A surface rich in lysine and arginine poses a chemical problem for a binder. These side chains end in positive charges but have long hydrocarbon stems, so each can be met with an acid, a neutral hydrogen-bonding group or a nonpolar side chain. The site considered here, on glutamyl-tRNA amidotransferase from Leptospirillum, was largely helical and mixed such residues with methionine, leucine and a few small polar side chains. All structures and binding outcomes described below were computational predictions, not experimental measurements.

The target sequence was: MTDLINPEGSSSQLLSRLREDQKECMRSGNKERLSILRMALSSIRNAEIEKGKGATLSDPEVIAVLSGMVRKLDESVDQFEKGGRPDLAEKESRERQILKEYLPRPLDEAELDRLVDEAVQSTGAKSPRDMGSVMKWLGPRTSGRADNRLVSQKVKARLGEQNG

The starting design, a 71-residue minibinder, was: SPLSEAAQEELAEIIERILEKAAEADAADDPDERDRIEDEELPVLLELIDFMNENGMSDEQRTAIIDIIEQ

In silico complex, binder last:
């Protein structure tokens, strides 16, 4: 898997797909999808501005923006459910599912466990105090594919079980 | 089937409003200002979609309109 080898400055294929799909939404009349794709494209442009003058985002950087949006929608769904507004929670959940179409397939638990083992071995981590280095190694490899809290829990558990 | 004169005028006004918002967004110096303008543009895009649906526009007609607003 080489998603991170997209060269700096090259045009993102994922960004191009988002633009094409936005155009298709206008032609087909898919209002809900249009609204969400426009929000995604706006967030990507804002990230390009923060990256610097003339910057464009690579596919991994676009994935990071979209996964951040998904996390915010997760929080919004929780807030509406707690607030007794399941109608709004359902709307936000549909928007989240649309964005997930553009993210890589989520890691299943076995795949995540394997990556955590690989991270511990590759970083030389021996104890929970090495948590930071393990999470730094995992970040690019789990971004958009796993919940950071679950990743953190598995790393913590793995390092706590390790006794040499 | 051809649009009535009133419908043609309505379409032209919707397109003009979209182009005006797009130009304002392109001219914005500040990301927050651009986001606000793009939020204002979305309802006009939805109005265009409603117009095209209400008038039974073909895929070819819709593509031509989309090409105009993206030019």
């Amino acid at each position: 898997m080489t998603d991170l080898i997209n060269p700096e400055g090259s045009s993102s294929q994922l960004l191009s797909r988002l633009r094409e799909d936005q155009k298709e939404c206008m032609r087909s009349g898919n209002k809900e999808r249009l609204s969400i794709l426009r929000m995604a494209l706006s967030s990507i442009r804002n990230a390009e501005i923060e990256k610097g003058k003339g910057a464009t985002l690579s596919d991994p950087e676009v994935i990071a923006v979209l996964s951040g949006m998904v996390r915010k929608l997760d929080e919004s769904v929780d807030q509406f459910e707690k607030g007794g507004r399941p109608d709004l929670a359902e709307k936000e959940s549909r928007e989240r599912q649309i964005l997930k179409e553009y993210l890589p397939r989520p890691l299943d638990e076995a795949e995540l466990d394997r990556l955590v083992d690989e991270a511990v071995q590759s970083t030389g981590a021996k104890s929970p105090r090495d948590m930071g280095s393990v999470m730094k190694w995992l970040g690019p490899r789990t971004s958009g594919r796993a919940d950071n809290r679950l990743v953190s829990q598995k790393v913590k558990a793995r390092l706590g079980e390790q006794n040499g | 089937s051809p649009l009535s004169e009133a419908a043609q005028e309505e379409l032209a006004e919707i397109i003009e409003r979209i182009l005006e918002k797009a130009a304002e967004a392109d001219a914005a110096d500040d990301p927050d200002e651009r986001d606000r303008i793009e939020d204002e543009e979305l309802p006009v895009l939805l109005e265009l979609i409603d117009f095209m649906n209400e008038n039974g526009m073909s895929d070819e007609q819709r593509t031509a309109i989309i090409d105009i607003i993206e030019q």

The binder approached mainly through its second and third helices. Its Leu45, Ile49 and Ile66 gathered around target Met26, while its Glu41, Asp50 and Glu70 formed salt bridges with target Arg38, Lys31 and Lys23, respectively. Each candidate was made by replacing binder residues in the current lead, the best design up to that point, and was compared with that lead.

The first candidate changed Glu41 to Gln and Glu70 to Leu. It ranked higher than the starting design and became the current lead. On the second helix, Gln41 held target Arg38 by a hydrogen bond in place of the salt bridge. Near the chain's end, Leu70 gave up the charge pairing with target Lys23 but lay against both that residue and Gln22. Binder Asp67 took over the pairing, and binder Asp26 gained a salt bridge to target Arg45. Leucine may have added nonpolar contact at little electrostatic cost, although the two replacements were not tested separately.

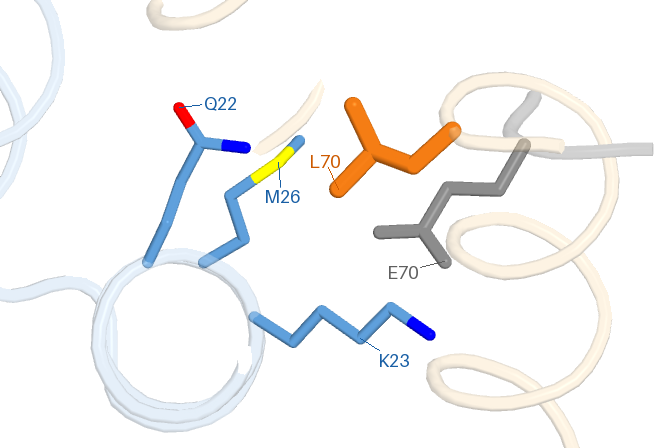
Glu70 to Leu beside target Gln22, Lys23 and Met26, with the old side chain in gray, the new one in orange and target residues in blue. Only one of the repeated predictions is pictured each time, with dashes for its possible hydrogen bonds; the text counts only contacts that most of the models share.

Pro31 to Thr and Leu45 to Glu, both on the second helix, gave a candidate predicted to bind worse. Thr31 made fuller contact with target Asn46, and Glu45 added a salt bridge to target Arg38 while still touching Met26. A carboxylate is costly to strip of water, however, and placing one beside methionine may have outweighed the new pairing. The salt bridge from binder Asp67 to target Lys23 also disappeared.

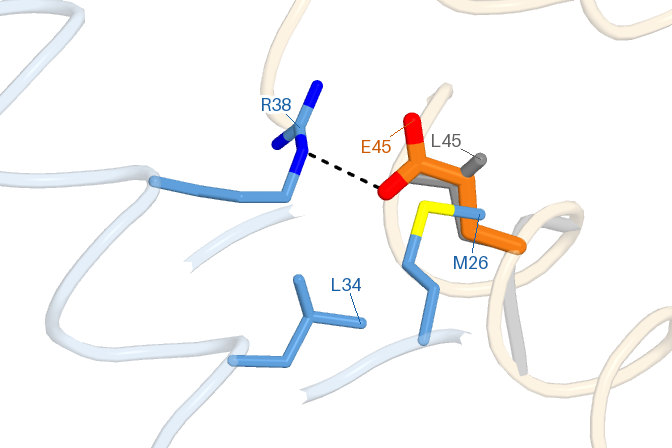
Leu45 to Glu, with target Met26, Leu34 and Arg38.

With Ala25 to Gly and Asp35 to Asn, the ranking was essentially unchanged, and the lead was retained. Gly25, on the first helix, lost alanine's backbone hydrogen bond to target Arg45. Asn35 preserved the hydrogen bonds to target Ser42 and Asn46, suggesting that these neutral partners did not require a charge.

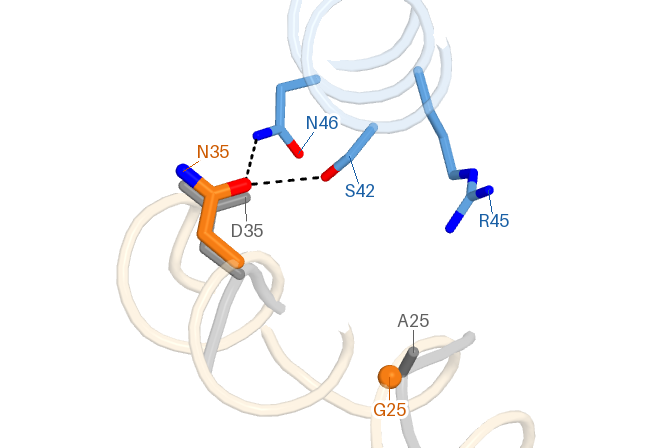
Asp35 to Asn and Ala25 to Gly, with target Ser42, Arg45 and Asn46.

The next candidate combined Asp35 to Gln, Leu46 to Trp, Ile66 to Asp and Asp67 to Glu. It ranked far lower. The binder shifted on the target: Trp46 left Lys31 for Arg19 and Arg45, Gln35 had no lasting partner, and Glu67 only grazed Lys31. Asp66 abandoned the patch of target Lys23, Met26 and Arg27 to pair with Arg38. Losing a nonpolar anchor on the third helix was one plausible cause of the movement.

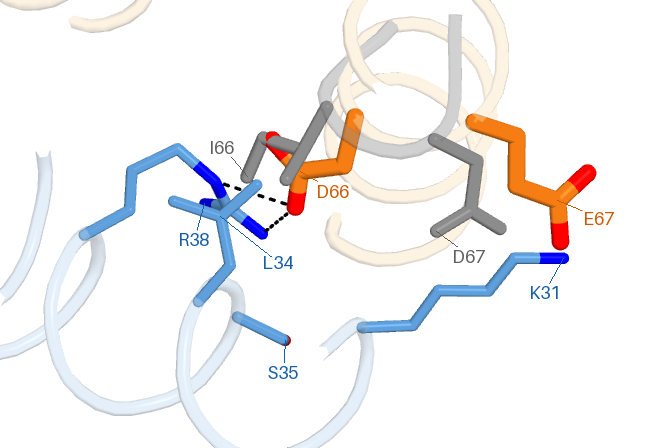
Ile66 to Asp and Asp67 to Glu, with the old binder superimposed on the new pose near target Lys31, Leu34, Ser35 and Arg38.

Arg34 to Tyr, Leu48 to Met, Ile49 to Ser and Arg62 to Tyr together produced what was expected to be a much weaker binder. It could not be placed reliably on the target, so only the old contacts offered clues. Ile49 had covered target Met26, Gly29 and Lys31, a surface that serine would struggle to fill. Arg62 had donated a hydrogen bond to the backbone of target Arg27, which the rigid tyrosine might not reproduce.

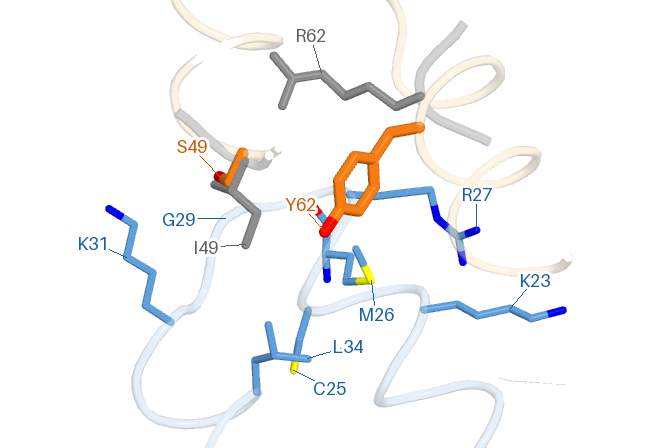
Ile49 to Ser and Arg62 to Tyr, overlaid on the earlier pose near target Met26, Arg27, Gly29 and Lys31.

Another candidate carried Arg34 to Ile, Leu46 to Lys, Ile49 to Tyr and Leu70 to Asn, and was predicted to bind far worse. Again no dependable arrangement emerged. In the lead's geometry, Lys46 would have brought a positive charge up to target Lys31, Tyr49 might have crowded target Met26, and Asn70 would have offered less nonpolar surface. Any of these could have contributed.

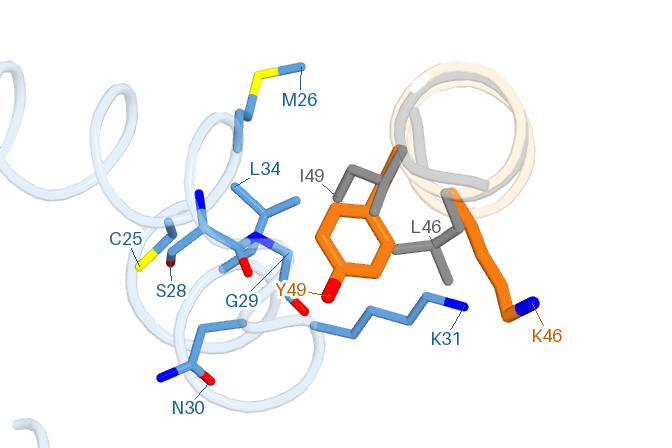
Ile49 to Tyr and Leu46 to Lys, overlaid on the earlier pose near target Met26, Gly29, Lys31 and Leu34.

Changing Asp26 to Phe, Ile66 to Met, Asp67 to Asn and Ile69 to Leu lowered the ranking sharply. The position of the binder became uncertain. The two aspartates had paired with target Arg45 and Lys23, toward opposite ends of the site, and neutral residues could not supply those salt bridges. Met66 remained nonpolar but lacked the branched shape that had fitted against target Met26.

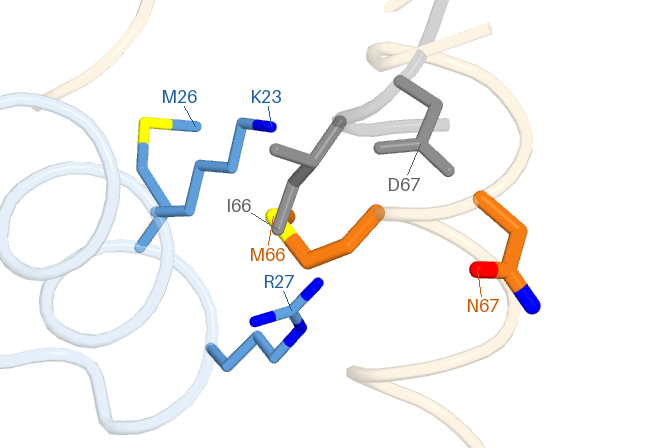
Ile66 to Met and Asp67 to Asn, with target Lys23, Met26 and Arg27.

A candidate with Ala25 to Glu, Gln41 to Asn, Leu42 to Val and Asp50 to Met was expected to be a far weaker binder. All four new residues made only marginal contact. Asn41 and Val42 were each a carbon shorter than their predecessors and apparently fell short: the former lost the hydrogen bond to target Arg38, the latter its close fit against target Leu34 and Ser35. Met50 could not replace the salt bridge to target Lys31.

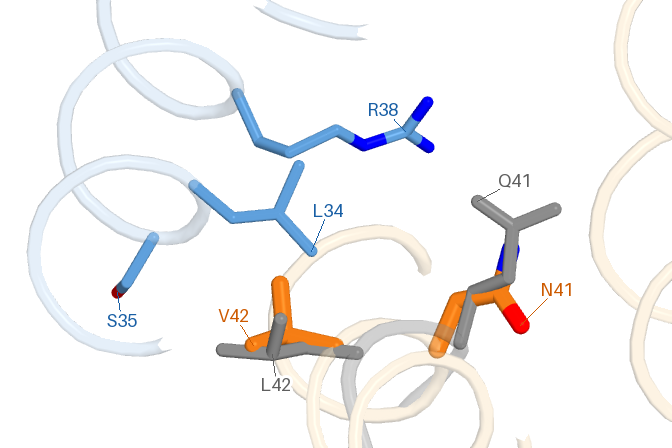
Leu42 to Val and Gln41 to Asn, with target Leu34, Ser35 and Arg38.

Pro31 to Leu, Arg34 to Gln, Leu45 to Trp and Asp67 to Trp came next, and the combination ranked far below the lead. No trustworthy model of the complex resulted. Leu45 had sat between target Met26 and Arg38, where an indole ring may have been too large, and Trp67 removed the acid facing target Lys23.

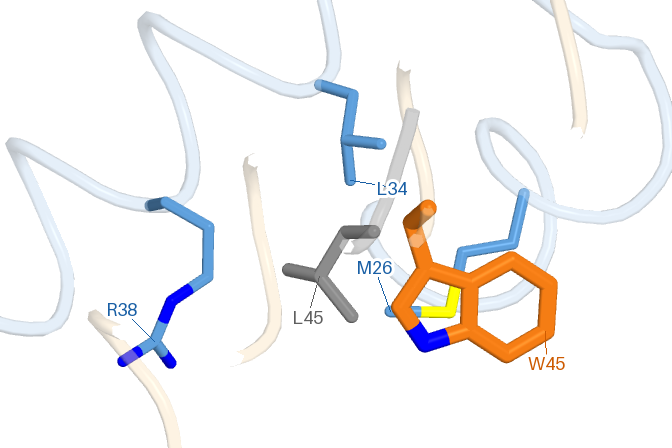
Leu45 to Trp, with target Met26, Leu34 and Arg38.

When Asp26 went to Glu, Arg34 to Ile, Asp35 to His and Asp67 to Gln, the design was predicted to bind much worse. Glu26 kept its charge yet lost target Arg45, and Gln67 lost target Lys23. Ile34 rested against target Arg45, removing a close approach of like charges but also arginine's hydrogen bond to target Asn46. His35 bonded to target Ser42 but no longer to Asn46. The accumulated polar losses probably outweighed any relief from repulsion.

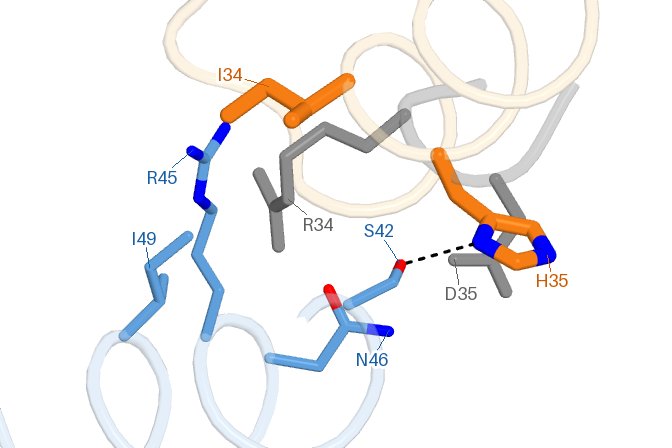
Arg34 to Ile and Asp35 to His, with target Ser42, Arg45, Asn46 and Ile49.

The set Pro31 to Thr, Leu42 to Asn, Leu45 to Glu and Ile66 to Val ranked lower. Val66 retained isoleucine's partners, and Thr31 reached target Asn46 and Ile49. Asn42, however, left target Leu34 and Ser35 to hydrogen-bond with Arg38, while Glu45 touched target Met26 without forming a salt bridge. Making both central leucines polar seemed the likeliest liability, though several polar contacts elsewhere also vanished.

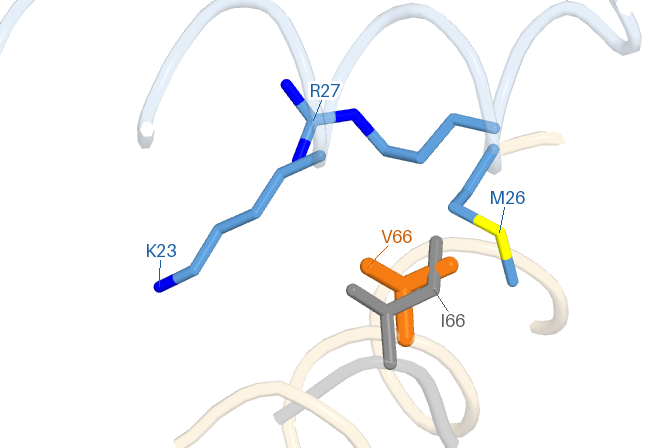
Ile66 to Val, with target Lys23, Met26 and Arg27.

Asp26 to Glu, Leu45 to Asn, Leu46 to Tyr and Ile66 to Asp yielded a candidate expected to be much weaker. The binder adopted a different pose, with Tyr46 against target Leu41, Ser42 and Arg45, and Glu26 unengaged. Asn45 and Asp66 both turned to target Arg38. Two nonpolar contacts with target Met26 had been removed, which may have left too little to hold the original arrangement.

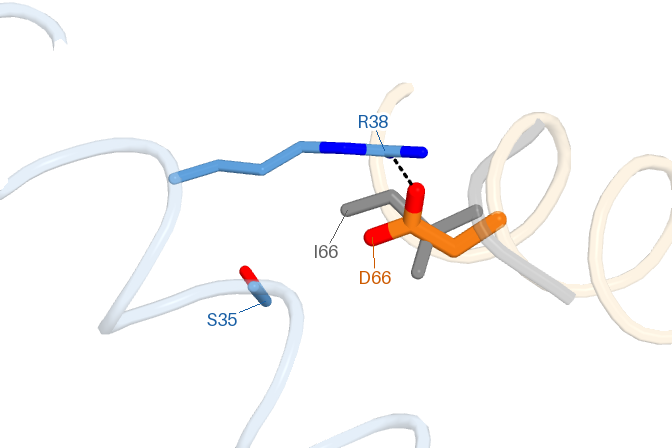
Ile66 to Asp, with the old binder superimposed on the new pose near target Ser35 and Arg38.

A candidate pairing Ile66 to Leu with Leu70 to Glu was predicted to bind worse. Leu66 kept target Met26 and Arg27 but lost Lys23. Glu70 recovered its original salt bridge to that lysine while giving up target Gln22. The result was consistent with a preference for nonpolar cover here, although the altered branching at binder position 66 could also have mattered.

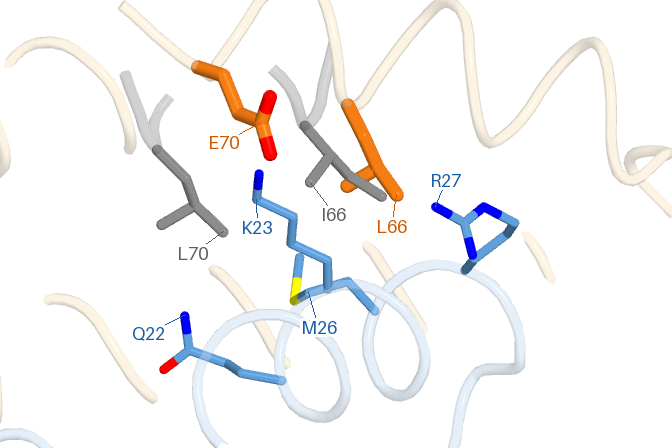
Ile66 to Leu and Leu70 to Glu, with target Gln22, Lys23, Met26 and Arg27.

Gln41 to Ser, Leu46 to Ile, Thr63 to Ser and Leu70 to Val left the design about level with the lead, which stayed in place. Ile46 maintained contact with target Lys31, and Val70 touched target Met26 as well as Gln22 and Lys23. Ser41 lost the hydrogen bond to target Arg38, whereas Ser63 gained one to target Arg27. Gains and losses may have balanced, with both nonpolar positions accepting a similar side chain.

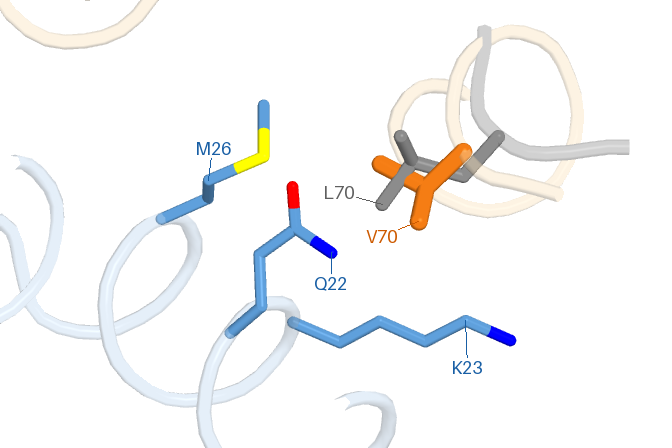
Leu70 to Val, with target Gln22, Lys23 and Met26.

The following candidate changed Asp29, Pro31 and Asp35 each to Thr, and Leu46 to Phe. It ranked higher and became the current lead. Phe46 kept the contact with target Lys31 and extended to Leu34, as suited a broad ring beside two hydrocarbon surfaces. Thr31 settled against target Asn46, Thr29 lay in a loop without steady target contact, and Thr35 gave up the hydrogen bonds to target Ser42 and Asn46. Phenylalanine offered an attractive explanation, but its contribution was not isolated.

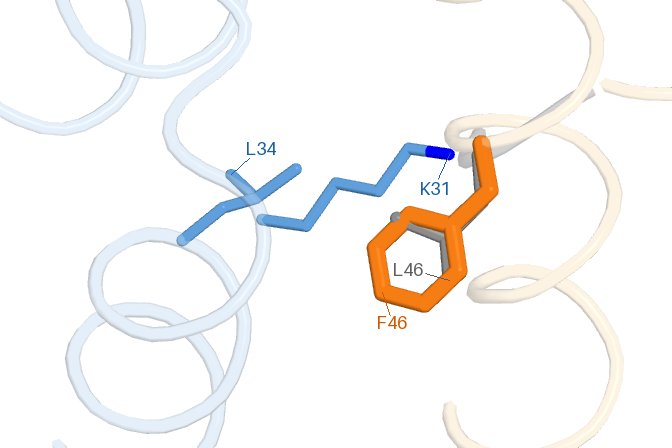
Leu46 to Phe, with target Lys31 and Leu34.

Against this new lead, Glu54 to Arg with Thr63 to Ser was predicted to bind about equally well and was not adopted. Binder position 54 had no persistent partner with either charge. Ser63 again hydrogen-bonded to target Arg27, evidently without appreciable net benefit, perhaps because water could satisfy the same groups.

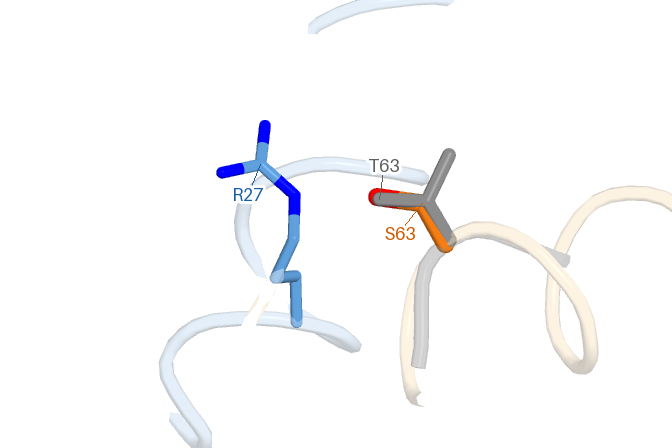
Thr63 to Ser, with target Arg27.

Gln41 to Glu together with Ile49 to His gave a design expected to be a weaker binder. Glu41 restored the salt bridge to target Arg38. His49 formed hydrogen bonds to the backbone of target Ser28 and Gly29 but withdrew from Met26 and Lys31. Binder Leu45 and Leu48 also lost target Met26, and binder Asp50 lost its salt bridge. The new polar contacts apparently did not repay this loosening of the center.

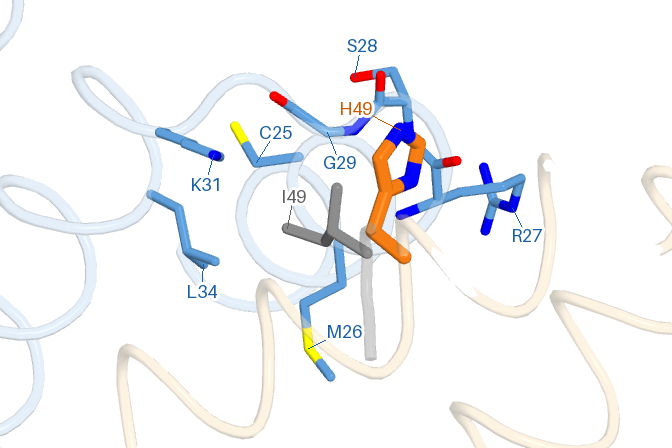
Ile49 to His, with target Met26, Ser28, Gly29 and Lys31.

A candidate bearing Leu42 to Asp, Leu45 to Phe, Phe46 to Tyr and Ile49 to Asp ranked far lower. The binder sat differently, with Asp42 paired to target Lys23, Asp49 to target Arg38, and Tyr46 against target Arg45. Phe45 still touched target Met26 and Arg38. Putting acids into the nonpolar face probably favored this rearrangement, in which new salt bridges came without a better prediction.

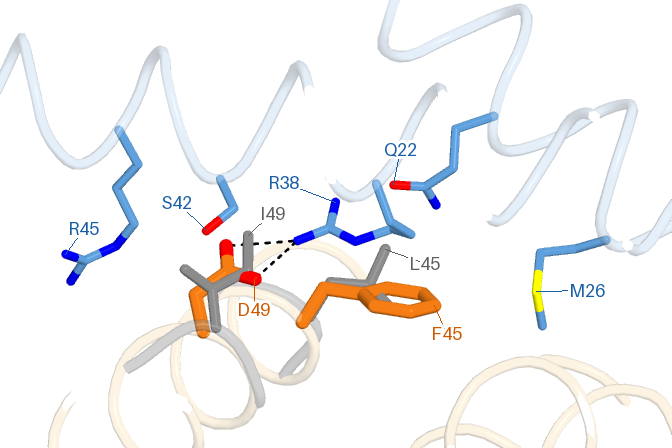
Ile49 to Asp and Leu45 to Phe, with the old binder superimposed on the new pose near target Gln22, Met26, Arg38, Ser42 and Arg45.

The best design overall therefore carried Gln41 and Leu70 from the first candidate, together with Thr29, Thr31, Thr35 and Phe46. It ranked above the starting design, and its interface was modelled with confidence.

Its sequence was: SPLSEAAQEELAEIIERILEKAAEADAATDTDERTRIEDEQLPVLFELIDFMNENGMSDEQRTAIIDIILQ

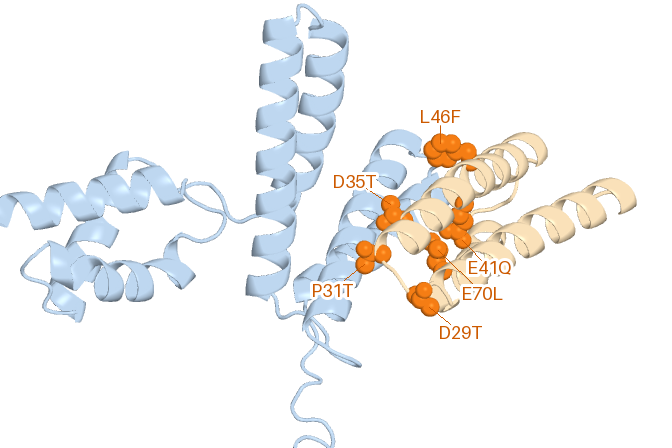
The final complex, with the target in pale blue, the binder in pale orange and side chains that differ from the start as orange spheres.

Taken together, the predictions favored a nonpolar center bordered by polar partners. Binder Leu45, Ile49 and Ile66, assisted by Leu48, covered target Met26 and the neighboring stems, while Leu42 and Phe46 covered target Leu34. Medium-sized aliphatic residues were favored at binder positions 42, 45, 49 and 66. Phenylalanine appeared at 46 in the best design, with leucine or isoleucine also accommodated, and leucine or valine suited 70. Around this center, the best design used Asp50, Asp59 and Asp67 to pair with target Lys31, Arg27 and Lys23, and Gln41 and Arg62 to hydrogen-bond with target Arg38 and the Arg27 backbone.

Since replacements came in groups, the cautions applied to patterns more than to single residues. The predictions disfavored candidates that put charged or polar side chains in the center, placed tryptophan or tyrosine at binder positions 45, 46 or 49, or removed the acids at 50 or 67. On this positively charged site, an extra salt bridge was not favored when it came at the expense of the nonpolar fit.